Researcher: The target is a gamma-glutamylcyclotransferase AIG2-like domain-containing protein from Sphingobium: MNSPFRLFTYGQLMPGGTGYQTLGLEHRTRHLGPDRVAGRLYHLGDYPGLITGAHGIVQGEVLEFEEPGLIEEIDLYELYDPENPVGSEYRRIEVDLLDSPRRVWTYEYNRTVRDRPIIATGNWRMR

The starting design is an antibody Fv: VH: EVQLVQSGAEVKKPGSSVKVSCKASGGSFSNLIISWVRQAPGQGLEWMGVIQSRLGTADYAQKFQGRVTITADESTSTAYMELSSLRSEDTAVYYCARPLTPKDPFAFHYWGQGTLVTVSS VL: NFMLTQPHSVSESPGKTVTISCTRSSGSIQSNAVQWYQQRPGSAPTTVIYRNDQRPSGVPDRFSGSIDSSSNSASLTISGLKTEDEADYYCQSRDESLNAAVFGGGTKLTVL

Co-folded model of the target and the binder:
Amino acid sequence: MNSPFRLFTYGQLMPGGTGYQTLGLEHRTRHLGPDRVAGRLYHLGDYPGLITGAHGIVQGEVLEFEEPGLIEEIDLYELYDPENPVGSEYRRIEVDLLDSPRRVWTYEYNRTVRDRPIIATGNWRMR
Amino acid sequence: EVQLVQSGAEVKKPGSSVKVSCKASGGSFSNLIISWVRQAPGQGLEWMGVIQSRLGTADYAQKFQGRVTITADESTSTAYMELSSLRSEDTAVYYCARPLTPKDPFAFHYWGQGTLVTVSS
Amino acid sequence: NFMLTQPHSVSESPGKTVTISCTRSSGSIQSNAVQWYQQRPGSAPTTVIYRNDQRPSGVPDRFSGSIDSSSNSASLTISGLKTEDEADYYCQSRDESLNAAVFGGGTKLTVL
């Protein structure tokens, strides 16, 4: 019996986002509700990047799923190659949620943000 | 290594239609996303539309709405662009283009070699 | 919807640096990623910058991209100009409301 995956989403994978639609997540996941993580959110153009452990708060939505293979589909969508994490644009990491006593997965941006605008609200929907 | 190979050049009469193919090879294409971009002689790049096979729909530039149809066959990894009611102004090189990731469907990374379509009497 | 405006032509000498601008007419340049394509005469376009400032594998680091929110523009900068850089350059961004790509008019770079 496999434990469910729980994923903190903060960009295109949030309910109503383009990634959520493209991956059909409405019918493949359970929405556990809003939550927050410690970090900063950066504007990368058509999607955001999260840097955890920075001074800041990022708002998002937690999704839960058990479907075999879905995490690999999401990894591919998020440009994370578990065989080459250093070369990947995002890395899948564990993070502590701020509003619930859970440790969940999220995708942390793995390239420089030196010249990228900070999303001051910490909320992709309010960018 | 992803490659986009297009069908050969075509010569067409005004009022007819043309259908250009774009075959993707060298990768996995579970979600085939292909845009079509044309370039008239001496002119710039003009986006025509996109197919996203997982969504089952295409989006078209307003200028071409009603004359262009973009389709995909996932089993052969091939996209098609059909332009109807051809005029001399449709003489151009037609390119297909594909993103690196569905995350950014309009960041074109791979380009086909181009297909010259000549419309003349 | 919006337009992207580029200078029609620019020129510069080998070894020098050139900057090609791309100004967005409405909405913020920051809202959608900017791509840059190089097209040599008789060839298909190739991508030299994506997502504002990222280089595809094989593109030399003398090509760089940037965004300036105060002028609502993107820039392609080519340093150490070589004669092989002589080409047309197009910026491009996404129009989310139309789910469409918008190209700039193109800039002819001449290396004298």

How does it sit on the target?

Modeller: All structures and outcomes here are computed, not measured. Numbering runs sequentially along each chain and follows no antibody scheme.

In CDR-H3, heavy K103 lies against target Y47, Y77 and Y90, with a salt bridge to E78 and a backbone hydrogen bond to Q12. Heavy R54 in CDR-H2 pairs with target E73. Light N32 and A33 in CDR-L1 hydrogen-bond to target D46, which also has the acidic heavy D104 and light E96 nearby. In CDR-L2, light R51 and D53 form salt bridges with target E89 and R116, respectively. This design is the first baseline.

Researcher: What does heavy L55S/K103V do?

Modeller: It is predicted to be severely damaging. Heavy L55 in CDR-H2 only grazes target Q21 and T22, whereas K103 is closely engaged, and valine has neither its reach nor its charge. The design has no reliable placement, so blaming the lost lysine is an inference.

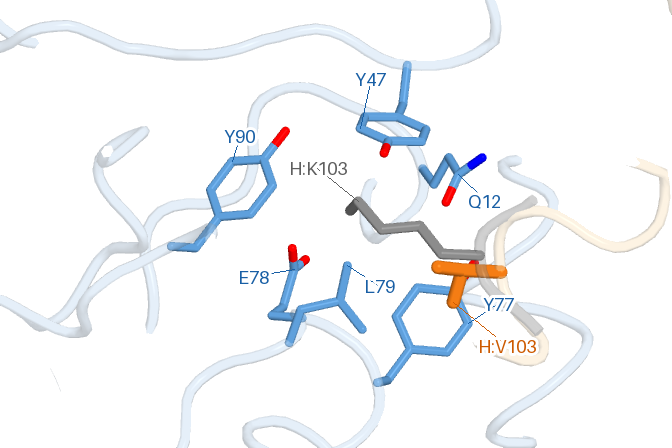
Heavy K103V is laid onto the earlier pose, with the old side chain gray, the new one orange, and target residues including Y47, Y77 and E78 blue. These views use one predicted model apiece and draw its polar contacts as dashes; the text goes by what most predictions agree on, which may be fewer bonds.

Researcher: And heavy P102M/K103R?

Modeller: That comes out far behind in the prediction. Heavy P102 rests against target Y77 in the baseline, but the variant finds no convincing pose. Methionine may loosen the loop, and arginine, though still positive, may fit poorly among the target's tyrosines. The two effects cannot be separated.

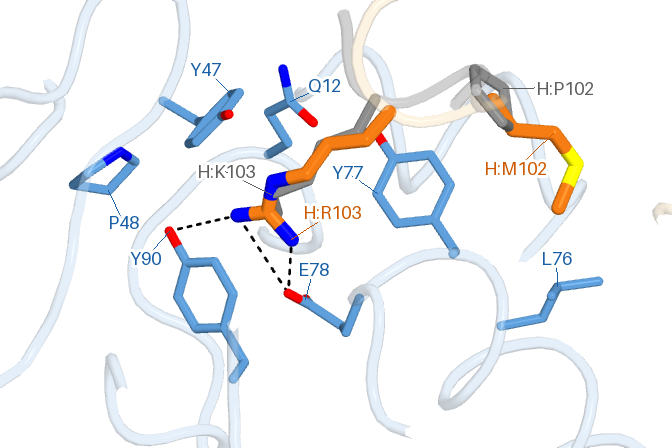
Heavy P102M/K103R is shown with target Y47, Y77, E78 and Y90.

Researcher: How does light A33S/Q54E fare?

Modeller: It is predicted to be tolerated, with no gain, so the baseline stays. Serine keeps the backbone hydrogen bond to target D46 and adds another bond to it. In CDR-L2, light E54 gives up glutamine's hydrogen bond to target R111 and sits near the like-charged E89, while light R51 loses its backbone bond to target R116. These changes may cancel.

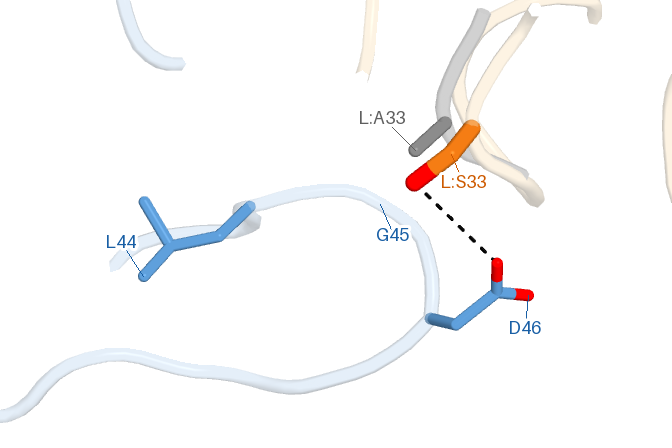
Light A33S appears beside target L44, G45 and D46.

Researcher: What about light D53N?

Modeller: This design comes out behind in the prediction. Aspartate forms a salt bridge with target R116, which the neutral asparagine only brushes. That is the visible change, though it need not be the cause.

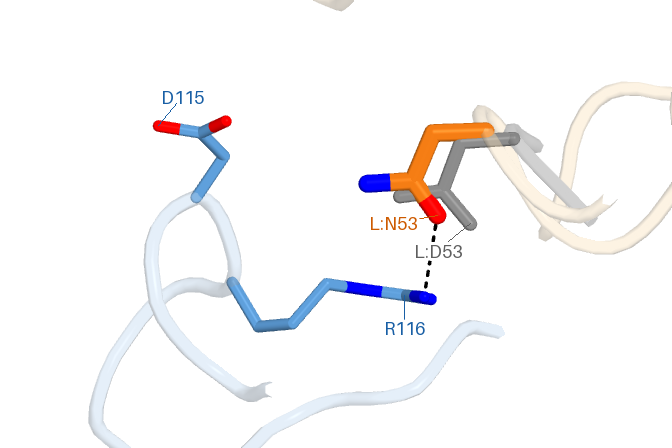
Light D53N is shown with target D115 and R116.

Researcher: What happens with heavy K103V alone?

Modeller: Even alone it is predicted to be severely damaging, so the earlier setback does not require heavy L55S. No dependable pose remains. Lysine can lay its long hydrocarbon stem along the target's tyrosines while bringing a positive tip to E78, and a short, branched valine presumably cannot replace that.

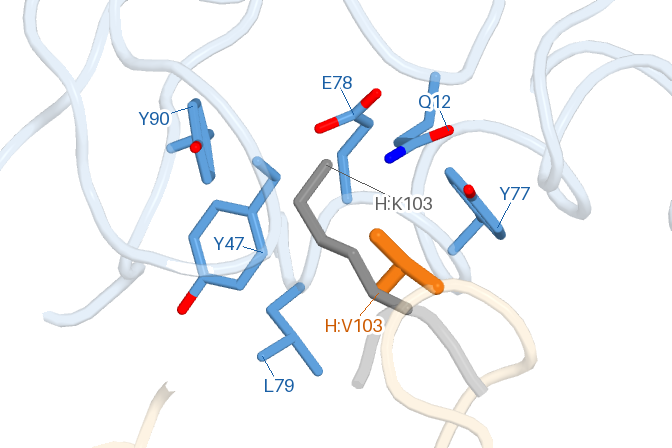
Heavy K103V is drawn among target Q12, Y47, Y77, E78 and Y90.

Researcher: And light Q30R/S31A, in CDR-L1?

Modeller: The pair is predicted to be damaging. In the baseline, light Q30 makes a backbone hydrogen bond to target H43 and leans on P117, while light S31 skims target H43, G45 and D46. The variant's placement is uncertain, and neither mutation can be singled out.

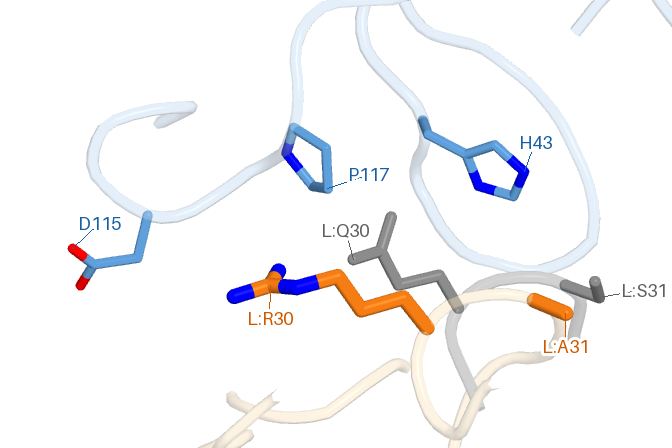
Light Q30R/S31A appears with target H43, D115 and P117.

Researcher: How about heavy S30K, in CDR-H1?

Modeller: It comes out ahead in the prediction and becomes the baseline. Neither serine nor lysine touches the target consistently, so the contacts do not explain the gain.

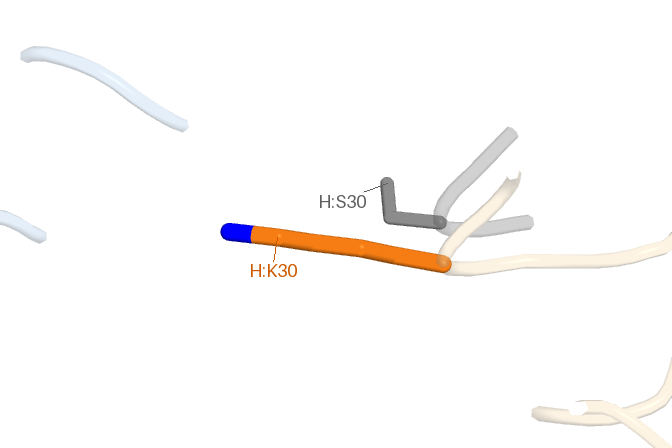
Heavy S30K is shown with no target residue close enough to draw.

Researcher: From there, what does heavy K30N with light A33D do?

Modeller: That design falls far behind in the prediction. It replaces the new lysine and puts an acid where light A33 bonds through the backbone to target D46, already close to heavy D104. Crowded negative charge is a plausible cause, but there is no trustworthy pose, and heavy K30N may contribute.

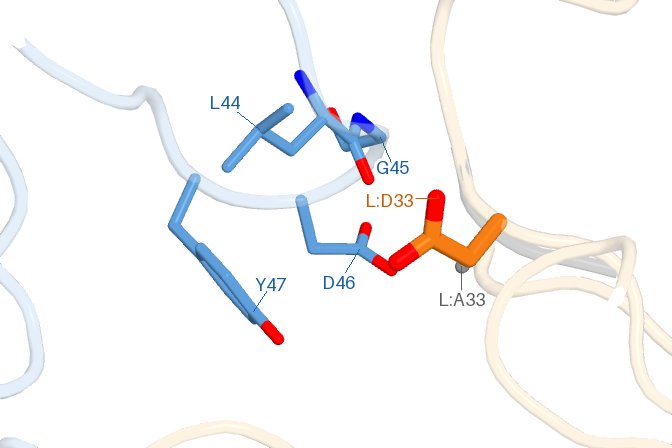
Light A33D is laid onto the earlier pose beside target G45, D46 and Y47.

Researcher: And heavy D104S with light A33D?

Modeller: This combination is predicted to be advantageous, and both mutations join the baseline. Heavy S104 lightly contacts target D46 and Y47 without the old charge repulsion. Light D33 keeps the backbone hydrogen bond and settles against target G45 and D46 despite the like charge. Heavy K103 engages target Q12 more closely but loses Y90, and heavy T101 leaves target L79. The contrast with the previous design suggests that this patch accepts an acid at light 33 once the one at heavy 104 is gone, although the designs also differ at heavy 30.

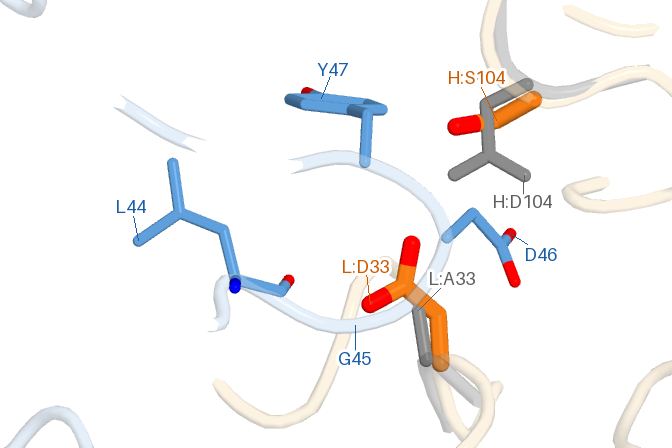
Light A33D and heavy D104S are drawn with target G45, D46 and Y47.

Researcher: What does heavy L55Y change?

Modeller: It comes out level in the prediction and is not kept. Where leucine grazes target Q21 and T22, tyrosine lies against L23 and G24 and hydrogen-bonds to the L23 backbone. Heavy Q52 and light D33 gain hydrogen bonds to target T22 and D46, respectively, while light D53 loses its salt bridge. Added contacts need not make a better design.

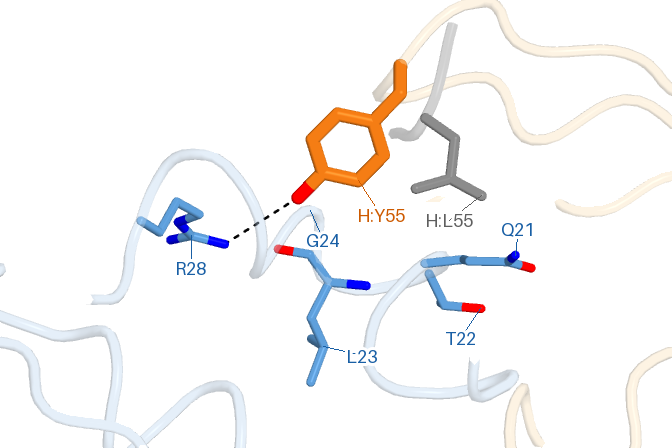
Heavy L55Y is shown near target Q21, T22, L23 and G24, with the old binder laid onto the new pose.

Researcher: How does heavy F29R/K103Y do?

Modeller: It is predicted to be highly damaging. Heavy F29 in CDR-H1 has no stable target contact in this baseline, while K103 holds target Q12, Y47, Y77, E78 and L79. A bulky, neutral tyrosine cannot supply the salt bridge, which fits the other replacements of this lysine. Still, the pose is unresolved and heavy F29R could also matter.

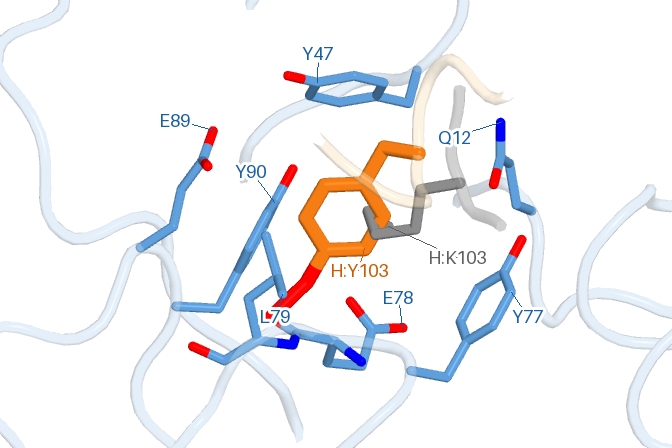
Heavy K103Y appears among target Q12, Y47, Y77 and E78.

Researcher: And heavy R54L?

Modeller: Leucine comes out behind in the prediction. Arginine pairs with target E73, hydrogen-bonds to the T22 backbone and rests on L23, whereas leucine merely brushes T22 and L23. Heavy K103 also loses some contact with target Q12 while regaining Y90. Arginine's polar contacts seem to outweigh its closeness to the positive target R28.

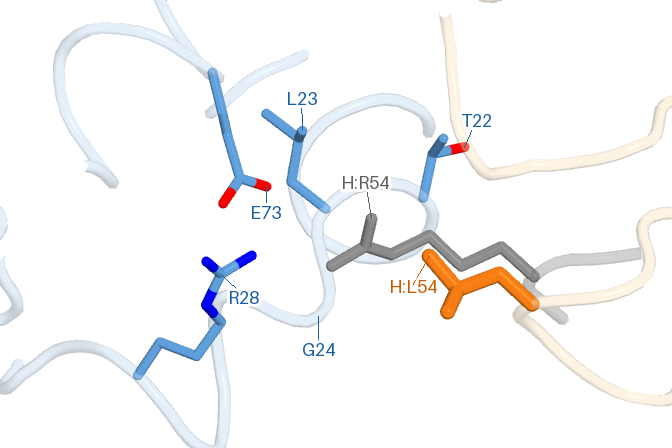
Heavy R54L is drawn with target T22, L23, R28 and E73.

Researcher: What about light D53S?

Modeller: It is predicted to be tolerated, leaving the baseline as it is. Serine gives up the salt bridge to target R116 and makes no lasting contact. The bridge therefore looks dispensable, and its loss alone does not explain the asparagine result.

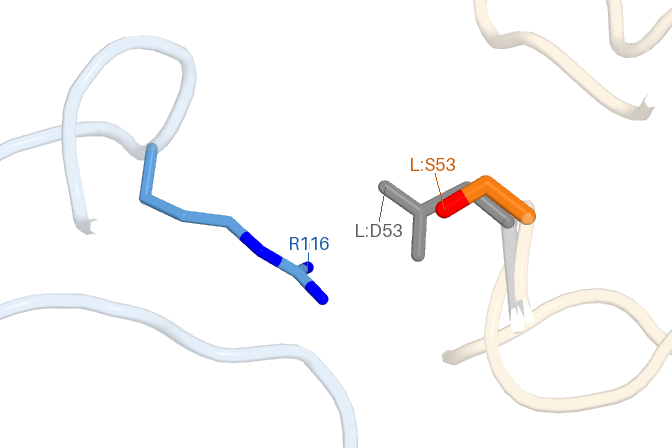
Light D53S is shown with target R116.

Researcher: What comes of heavy S104N with light S31L?

Modeller: The prediction is about even, and neither is carried forward. Asparagine turns a glancing contact with target D46 into close packing and a hydrogen bond, while light residue 31 stays peripheral. Light Q30 gains contact with target P117, but light R51 sits near the like-charged target R111 and R116, and light D53 loses its bridge. Gains and losses may balance.

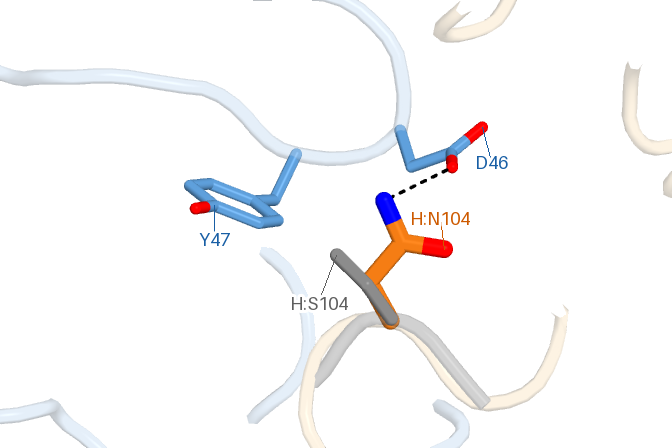
Heavy S104N appears beside target D46 and Y47.

Researcher: And light R94S, in CDR-L3?

Modeller: Serine is predicted to be tolerated but brings no advantage, so arginine stays. In this baseline arginine only skims target T18 and D46, and serine has no persistent contact. Target D46 gains a hydrogen bond from heavy S104 and loses one from light N32.

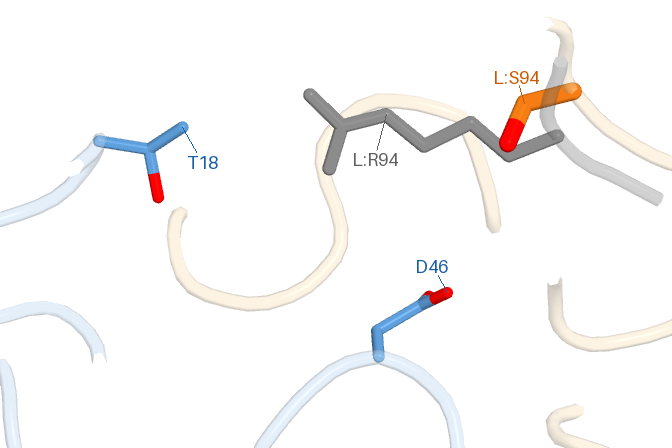
Light R94S is drawn with target T18 and D46.

Researcher: How does heavy Q52D with light Q30R fare?

Modeller: It comes out ahead in the prediction, and both enter the baseline. In CDR-H2, heavy D52 hydrogen-bonds to target T22, which glutamine hardly reaches. Heavy N31 also gains hydrogen bonds to that threonine, and heavy F29 settles on target L76, though light D53 loses its bridge. Light R30, like the glutamine it replaces, only grazes target H43, G45 and P117. The new contacts point toward heavy Q52D, but no design isolates it.

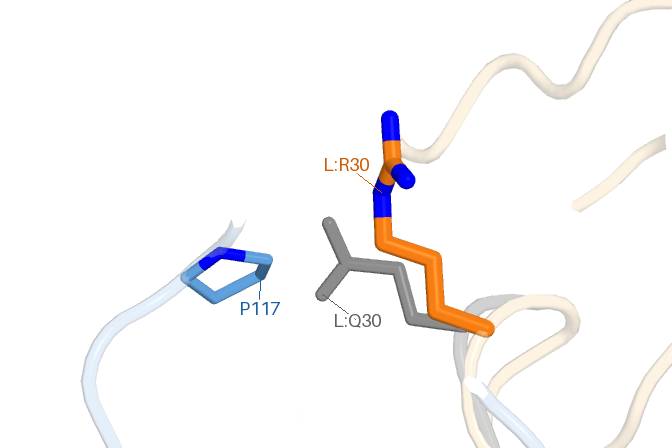
Light Q30R is shown near target P117.

Researcher: What does light R94Y do?

Modeller: It is predicted to be strongly damaging. In this baseline light R94 hydrogen-bonds to target T18, whereas tyrosine just brushes D46. Heavy F29 and N31 also lose their hold on target L76 and T22. Since serine is tolerated in the earlier baseline, the ring's bulk may shift the binder, or the arginine may matter more now.

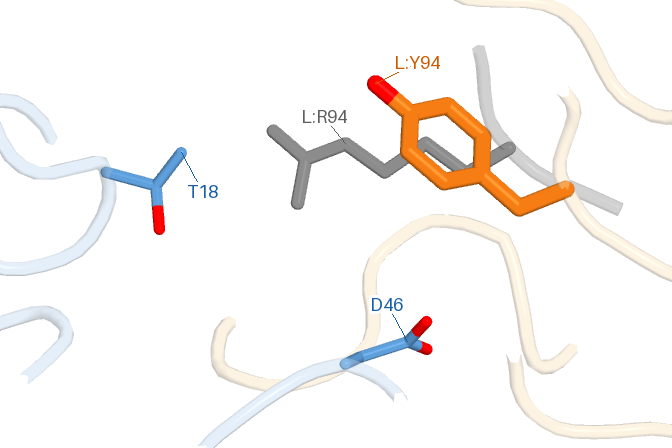
Light R94Y appears with target T18 and D46.

Researcher: Which design is best overall?

Modeller: The one carrying heavy S30K/Q52D/D104S and light Q30R/A33D. It comes out far ahead of the start in the prediction, with a confidently modelled interface.

Its sequence is: VH: EVQLVQSGAEVKKPGSSVKVSCKASGGSFKNLIISWVRQAPGQGLEWMGVIDSRLGTADYAQKFQGRVTITADESTSTAYMELSSLRSEDTAVYYCARPLTPKSPFAFHYWGQGTLVTVSS VL: NFMLTQPHSVSESPGKTVTISCTRSSGSIRSNDVQWYQQRPGSAPTTVIYRNDQRPSGVPDRFSGSIDSSSNSASLTISGLKTEDEADYYCQSRDESLNAAVFGGGTKLTVL

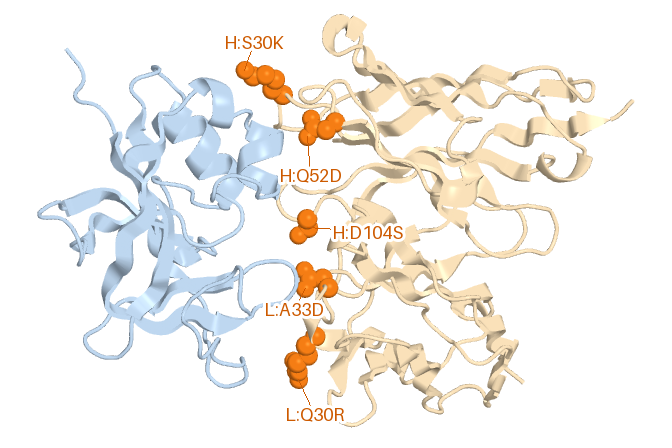
The whole final complex has the target pale blue, the binder pale orange, and side chains that differ from the start as orange spheres.

Researcher: What does this target want from a binder?

Modeller: The predictions favor lysine at heavy 103, lying among target Y47, Y77 and Y90 and pairing with E78, with heavy P102 alongside. They favor arginine at heavy 54 for target E73, and short hydrogen-bonding side chains, heavy N31 and D52, around target T22. Lysine at heavy 30 helps for reasons the contacts do not reveal.

In the best design, light N32 and D33 hold target D46, with a small neutral residue at heavy 104. Light R51 meets target Y47 and E89, light R94 bonds to target T18, and light E96 pairs with target R127.

The predictions argue against replacing heavy K103, and against leucine at heavy 54, tyrosine at light 94 and asparagine at light 53. More tentatively, they disfavor having acids at both heavy 104 and light 33.